# An antibody Fv against HesB: substitutions at the interface

The target is the Fe-S cluster assembly protein HesB, possibly a single domain of it: MMQQLKSKIFLRDEAKAWLNRHNGGSEVIRVVPSYAPVGHQCYELYTAYDQTGENLGRVLFDSDGYWIYDGDDLNVIEQEQVAKFIINYVEVL

The starting antibody Fv has these heavy and light variable domains: VH: QVQLVQSGAEVKKPGSSVKVSCKASGYTDTSKAVNWVRQAPGQGLEWMGWIYPALSATYYNPKFKGRVTITADKSTSTAYMELSSLRSEDTAVYYCARSDGTGSLGYWGQGTTVTVSS VL: DIVMTQSPDSLAVSLGERATINCRSSQSVVPGNVPITVEWYQQKPGQPPKLLIYKTSRRASGVPDRFSGSGSGTDFTLTISSLQAEDVAVYYCFHNGLNRYTFGGGTKVEIK

Predicted starting complex, target first:
Amino acid sequence: MMQQLKSKIFLRDEAKAWLNRHNGGSEVIRVVPSYAPVGHQCYELYTAYDQTGENLGRVLFDSDGYWIYDGDDLNVIEQEQVAKFIINYVEVL
Amino acid sequence: QVQLVQSGAEVKKPGSSVKVSCKASGYTDTSKAVNWVRQAPGQGLEWMGWIYPALSATYYNPKFKGRVTITADKSTSTAYMELSSLRSEDTAVYYCARSDGTGSLGYWGQGTTVTVSS
Amino acid sequence: DIVMTQSPDSLAVSLGERATINCRSSQSVVPGNVPITVEWYQQKPGQPPKLLIYKTSRRASGVPDRFSGSGSGTDFTLTISSLQAEDVAVYYCFHNGLNRYTFGGGTKVEIK
């Protein structure tokens, strides 16, 4: 029996990711699950200053794990760091 | 910069369908959403739905779900919005709008007037 | 869905004076406790809307300094510090949080 390999839900709740920035610094960002069409996952990205942090864009995944970034605050290297964090996220429990 | 050029005005009968096109010229990033927004005469703006062409991911305003189909053809940089079972209250200007690098609706088409009358 | 309520419906302001447009959202957060931010669009007769402000307070490219946005929670404001003749338009607030998008009802700004 072939199991339907719907994409695993990578994050169910907000998580914090370490991001090396293009300006040479590093920062923690908030990765927040948001609404997405069936078979997709979307994550909004925020600075971690507080709950009023600045939106850094969003990453959208399809059911096969291909992703895109919609935003202008992250370069390709930063986008890849975020996508890798999301895909490889392991809940501690 | 991106320019969005929409198909021409349409006059339709109630019960028919209309399909409006929105072609992007210049640089086109398929990772940005294309939105459809309408405006009835003398009224405000009403969001209909979006598509991310890179993933063929669509999301619709529930008010229009079931009557609106949004598609895209990446090879021609063209998005389409089809509205079925037209009624007189669907008479409006229909705009396509594309996300810019801010994640906002930075690029707008010129609008397509759809008139639904008997 | 989040309702965006603009006030006033119309506003007459003398040239060079301050115009203030308000937008109130029905919620202060979207699911996941993400704070609401708004965008502002300008629409002149016979033209498509034009983005003025995004992320509540950031001016889009090419937008004059006289336009500013502010607010938090449920209350947001577009200010035109010194109204010019070319600023006569309808202004819309807009919310795009979590892939659910709504416009306010619009505010018509005219020269007094």

The site lies mostly on target strands, where hydrophobic L60 and I68 sit among charged R58, D62 and D70, and extends to loops bearing Y35, H40 and E54. Numbering is sequential along each chain, with no antibody scheme applied. Binder residues are marked heavy or light, and unmarked residues belong to the target.

All structures are predictions, and each outcome comes from comparing modelled interfaces, not from measurement. Every mutant is made from, and compared with, the best design so far, called the template.

## CDR-L3 and its partner loops

The first mutant is heavy Y52->N + light V34->F + light L98->M. Heavy Y52 hydrogen-bonds to R58 and D70 and lies against L60, I68 and D70; light V34 touches V32 and Y46, and light L98 touches S34 and Y35. The mutant ranks far lower. It has no reliable pose, and the three effects cannot be separated.

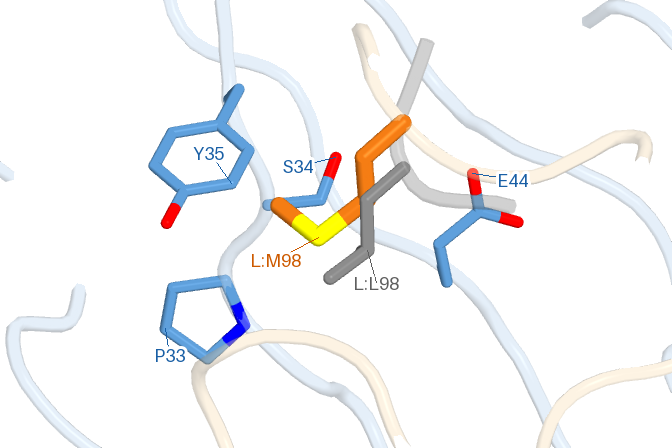
Light L98->M laid onto the earlier pose near P33, S34, Y35 and E44, with the old side chain gray, the new one orange and target residues blue. Dashes in these pictures mark polar contacts in a single prediction; the discussion ignores those that don't recur across predictions.

Light N99->S replaces an amide that hydrogen-bonds to R58 and the Y35 backbone. This mutant ranks higher and becomes the template. Serine keeps the backbone bond, adds one to S34 and rests against Y35, suggesting that a shorter polar group fits this loop better.

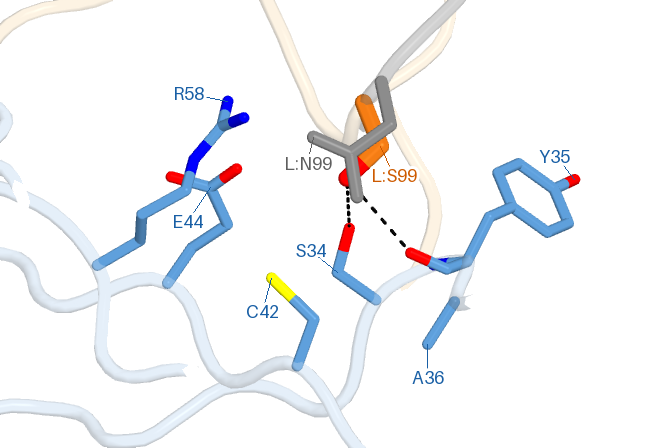
Light N99->S with S34, Y35, A36, C42, E44 and R58.

## CDR-H3 and the surface around D70

Heavy G101->H adds a ring where glycine only grazes D70, G71 and D72. The ranking is essentially unchanged, so the template stays. Histidine touches D72 and heavy K32 gains a salt bridge to D70, but these contacts bring no clear benefit.

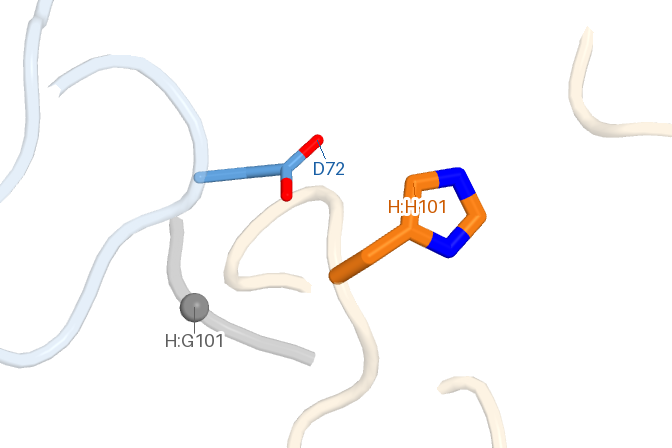
Heavy G101->H beside D72, with the old binder laid onto the new pose.

Heavy G103->L alters a position with no steady target contact. Binding is predicted to be tighter, and the leucine is carried forward. It reaches G57, R58 and D70, while heavy S99 gains a hydrogen bond to D70. Leucine probably fills vacant space against the nonpolar stems of the charged side chains.

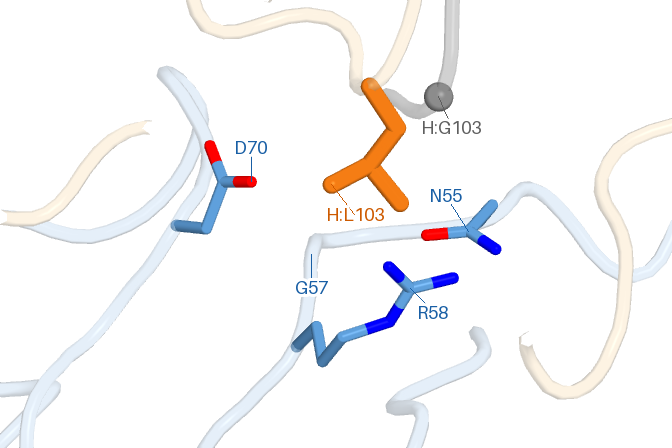
Heavy G103->L with N55, G57, R58 and D70.

## CDR-H2 and the strand face

In heavy A54->L + heavy L55->I + light Y101->I, the original alanine touches I68, the leucine lies on H40, L60, F61, D62 and I68, and the tyrosine hydrogen-bonds to R58. The combination ranks higher, and all three substitutions enter the template. Heavy L54 stays on I68; heavy I55 trades F61 for Y66 and bonds to H40 through its backbone. Light I101 makes no steady contact, but light L98 now reaches C42 and R58. Better hydrophobic packing may explain the gain, though no single substitution can be credited.

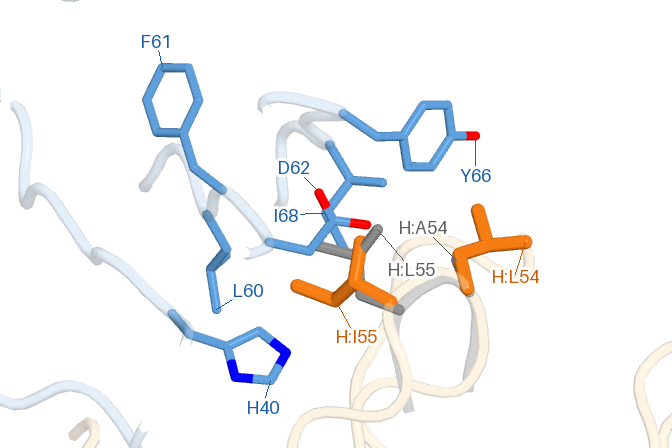
Heavy L55->I + heavy A54->L with H40, L60, F61, D62, Y66 and I68.

Heavy Y52->I + heavy Y59->G + light S99->G removes the ring bonded to R58 and D70, together with two side chains resting on Y35. The mutant ranks far lower and cannot be placed with confidence. Any of these losses could contribute.

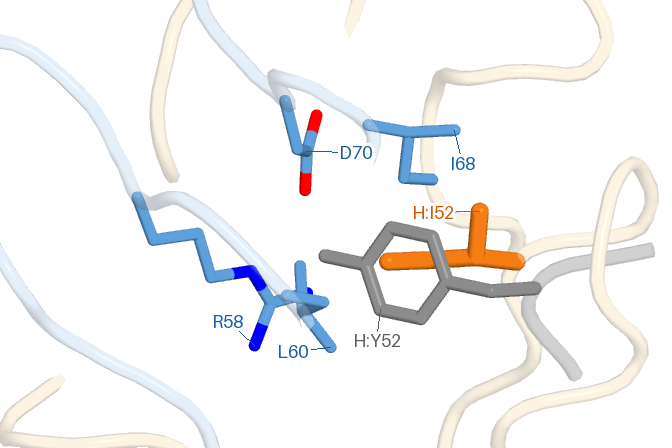
Heavy Y52->I with R58, L60, I68 and D70.

Heavy Y52->L changes only the tyrosine that spans R58, L60, I68 and D70. Predicted binding is far weaker, with no dependable pose. Hydrophobicity alone seems insufficient, since leucine offers neither the flat ring nor the hydroxyl.

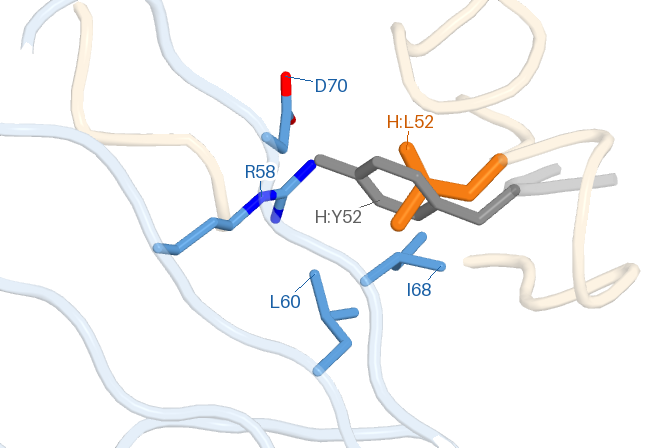
Heavy Y52->L with R58, L60, I68 and D70.

Heavy A57->Y enlarges a small side chain lying against H40. The result ranks far lower. Tyrosine reaches P37, H40 and L60, but heavy I55 loses its packing against H40 and Y66. The ring probably crowds out its neighbour.

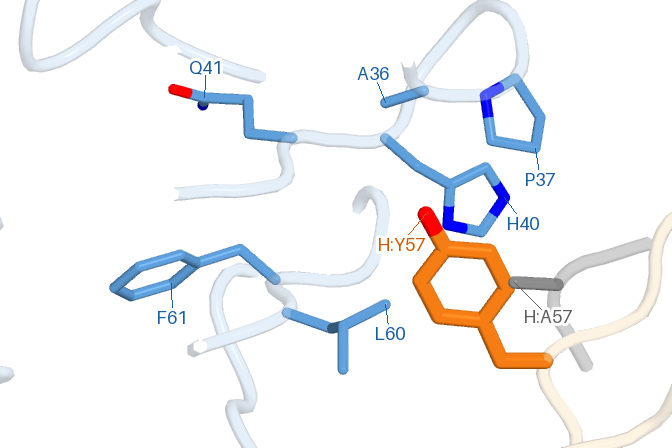
Heavy A57->Y with A36, P37, H40, Q41, L60 and F61.

## The Y35–P37 loop

Light S99->A removes the hydroxyl from a residue that, in the present template, rests on Y35. This mutant is predicted to bind more weakly. Alanine leaves Y35 and bonds to E44 through its backbone, while light L98 shifts from C42 and R58 toward S34. A small polar side chain may help to position CDR-L3.

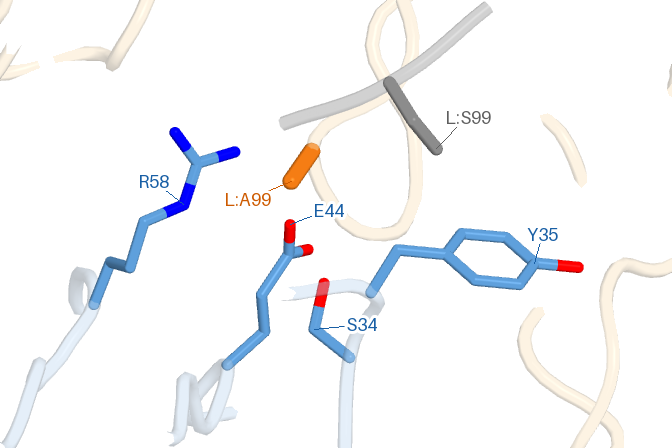
Light S99->A with S34, Y35, E44 and R58.

Heavy T58->P replaces a threonine that merely brushes P37. It ranks far lower. Proline touches P37 just as lightly, so the local contacts do not explain the drop. Heavy I55 loses Y66, heavy S31 its bond to the Y69 backbone, and light L98 its contact with C42, perhaps because proline constrains the backbone and shifts the fit.

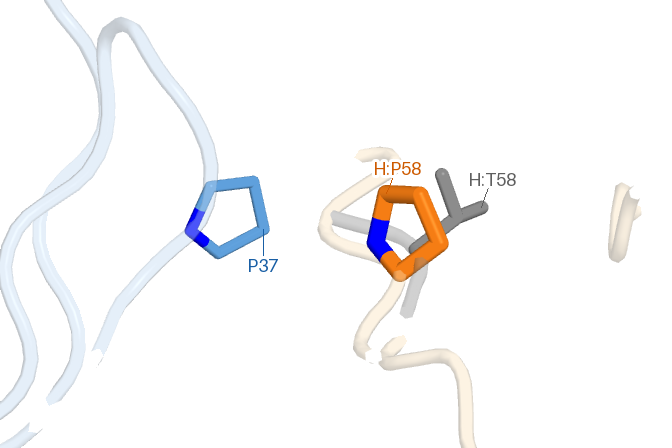
Heavy T58->P beside P37.

## The loops surrounding R58 and D70

Heavy Y52->A + heavy I55->H + heavy L103->S changes both heavy residues that contact R58, along with the isoleucine on H40, L60, D62, Y66 and I68. The mutant ranks far lower, and no credible pose emerges. Lost nonpolar surface is a plausible cause, but the individual costs are unknown.

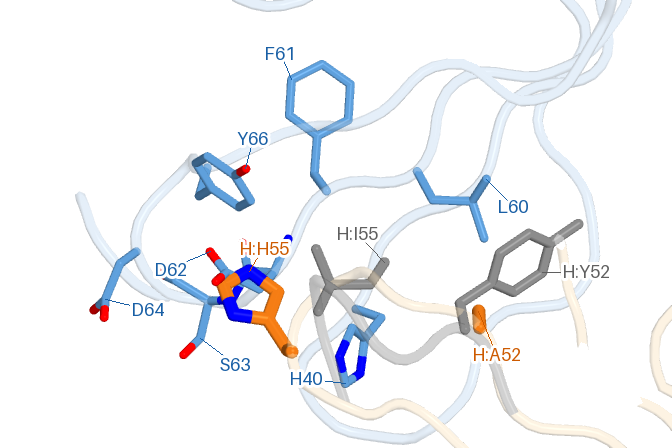
Heavy I55->H + heavy Y52->A laid onto the earlier pose, with H40, L60, F61, D62, S63, D64 and Y66.

Heavy Y52->I + heavy T58->N + heavy L103->F alters the same pair over R58 and D70, plus the threonine near P37. Much weaker binding is predicted, again without a trustworthy pose. Losing the tyrosine could suffice, so little is learned about the other two substitutions.

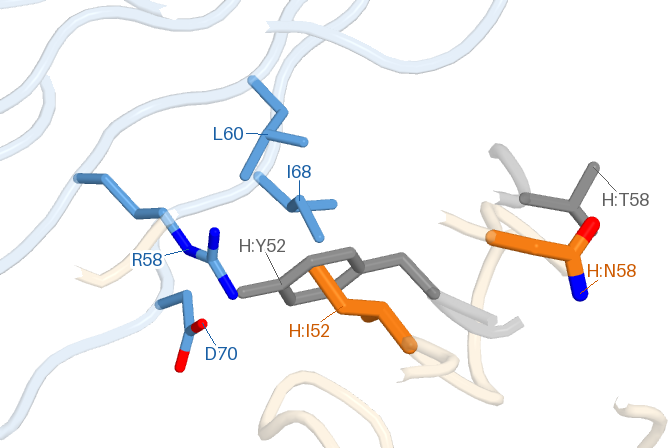
Heavy Y52->I + heavy T58->N with R58, L60, I68 and D70.

In heavy S31->Y + heavy K32->F + heavy L103->Q, the serine bonds to the Y69 backbone, the lysine pairs with D70 and bonds to the G71 backbone, and the leucine covers R58 and D70. This mutant ranks lower. Heavy Y31 lies on I68, heavy F32 lies on D70, and heavy Q103 hydrogen-bonds to N55 and R58. These contacts apparently do not repay the lost ones, which include the salt bridge to D70.

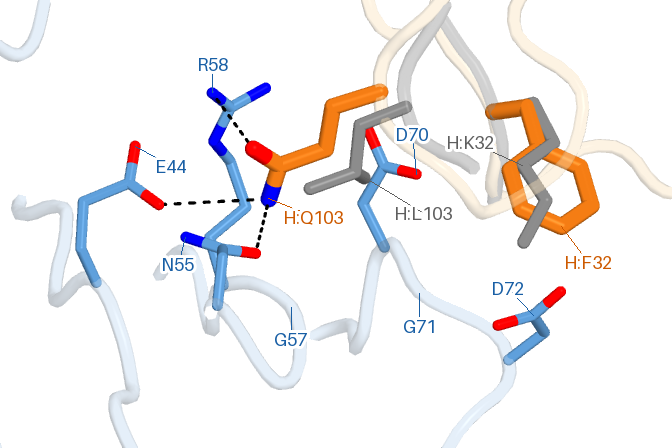
Heavy L103->Q + heavy K32->F with E44, N55, G57, R58, D70, G71 and D72.

Heavy Y52->F + heavy G101->W + light L98->F removes the hydroxyl bonded to R58 and D70, and enlarges a glycine skimming G71 and D72 and a leucine on C42, E44 and R58. It ranks far lower, although a pose survives. Heavy F52 keeps the packing without the hydrogen bonds, heavy W101 hardly reaches D72, and light F98 spreads over Y35, C42, R58 and L60. The salt bridge from heavy K32 also disappears. The missing hydroxyl may matter, but so may the added bulk.

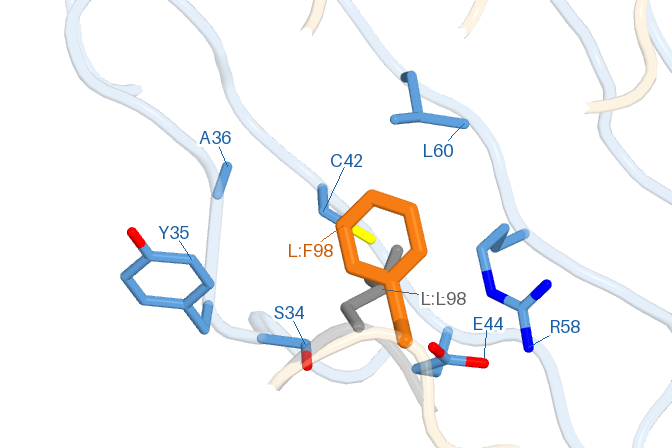
Light L98->F with S34, Y35, A36, C42, E44, R58 and L60.

Heavy Y52->Q offers an amide in place of the hydroxyl bonded to R58 and D70. The mutant ranks far lower and lacks a reliable pose. Hydrogen-bonding capacity is presumably not enough without the ring's reach and packing.

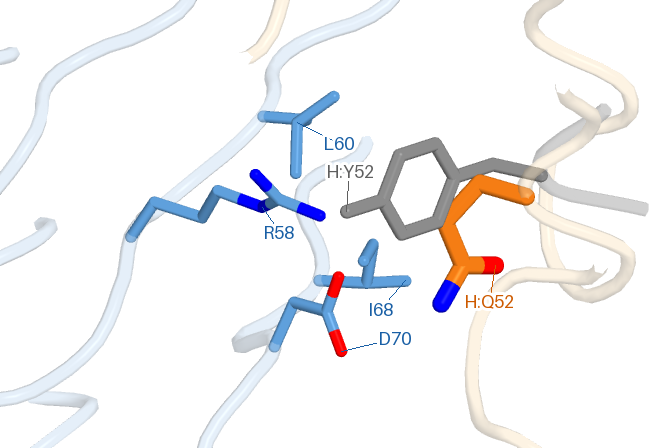
Heavy Y52->Q with R58, L60, I68 and D70.

Heavy Y52->K puts a positive charge where the ring meets R58, L60, I68 and D70. It is predicted to bind far more weakly, with its placement uncertain. Lysine might pair with D70, but it would also approach R58 and cover the hydrophobic residues poorly.

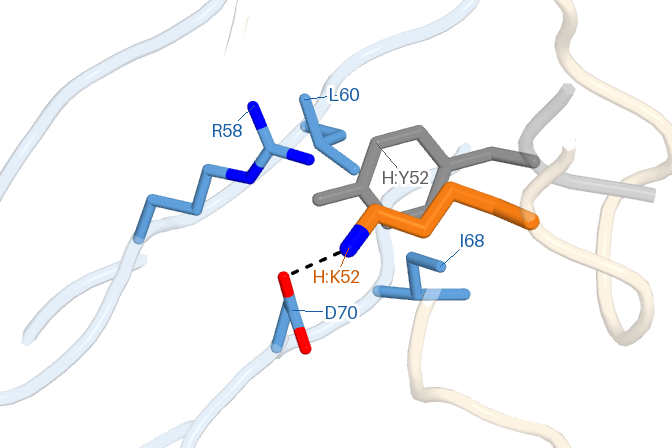
Heavy Y52->K with R58, L60, I68 and D70.

## What HesB asks of a binder

The best design carries heavy A54->L + heavy L55->I + heavy G103->L + light N99->S + light Y101->I. It ranks far higher than the start, and its interface is predicted with confidence.

Its sequence is: VH: QVQLVQSGAEVKKPGSSVKVSCKASGYTDTSKAVNWVRQAPGQGLEWMGWIYPLISATYYNPKFKGRVTITADKSTSTAYMELSSLRSEDTAVYYCARSDGTLSLGYWGQGTTVTVSS VL: DIVMTQSPDSLAVSLGERATINCRSSQSVVPGNVPITVEWYQQKPGQPPKLLIYKTSRRASGVPDRFSGSGSGTDFTLTISSLQAEDVAVYYCFHNGLSRITFGGGTKVEIK

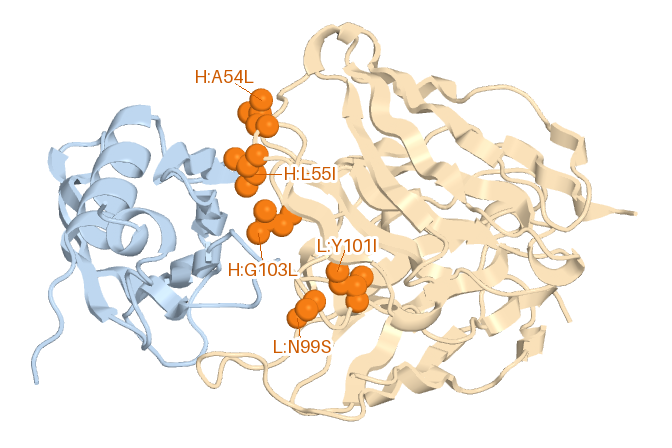
The final complex, with the target pale blue, the binder pale orange and side chains that differ from the start as orange spheres.

The predictions favor, above all, tyrosine at heavy 52, its ring on L60 and I68 and its hydroxyl bonded to R58 and D70. Every mutant lacking it ranks far lower. Around it they favor aliphatic packing: leucine at heavy 103 over R58 and D70, and, on evidence from a combined mutant, leucine at heavy 54 and isoleucine at heavy 55 on the strand face.

Beside Y35, serine at light 99 ranks higher than asparagine or alanine. Heavy K32 and light L98 appear worth keeping, though neither is changed alone. Light K55 and light R58 retain salt bridges to E54 but are untested.

The predictions disfavor a bulky ring at heavy 57 and proline at heavy 58, and show no gain from histidine at heavy 101. Added contacts appear useful only when they leave the existing packing and polar pairs around L60, I68, R58 and D70 largely intact.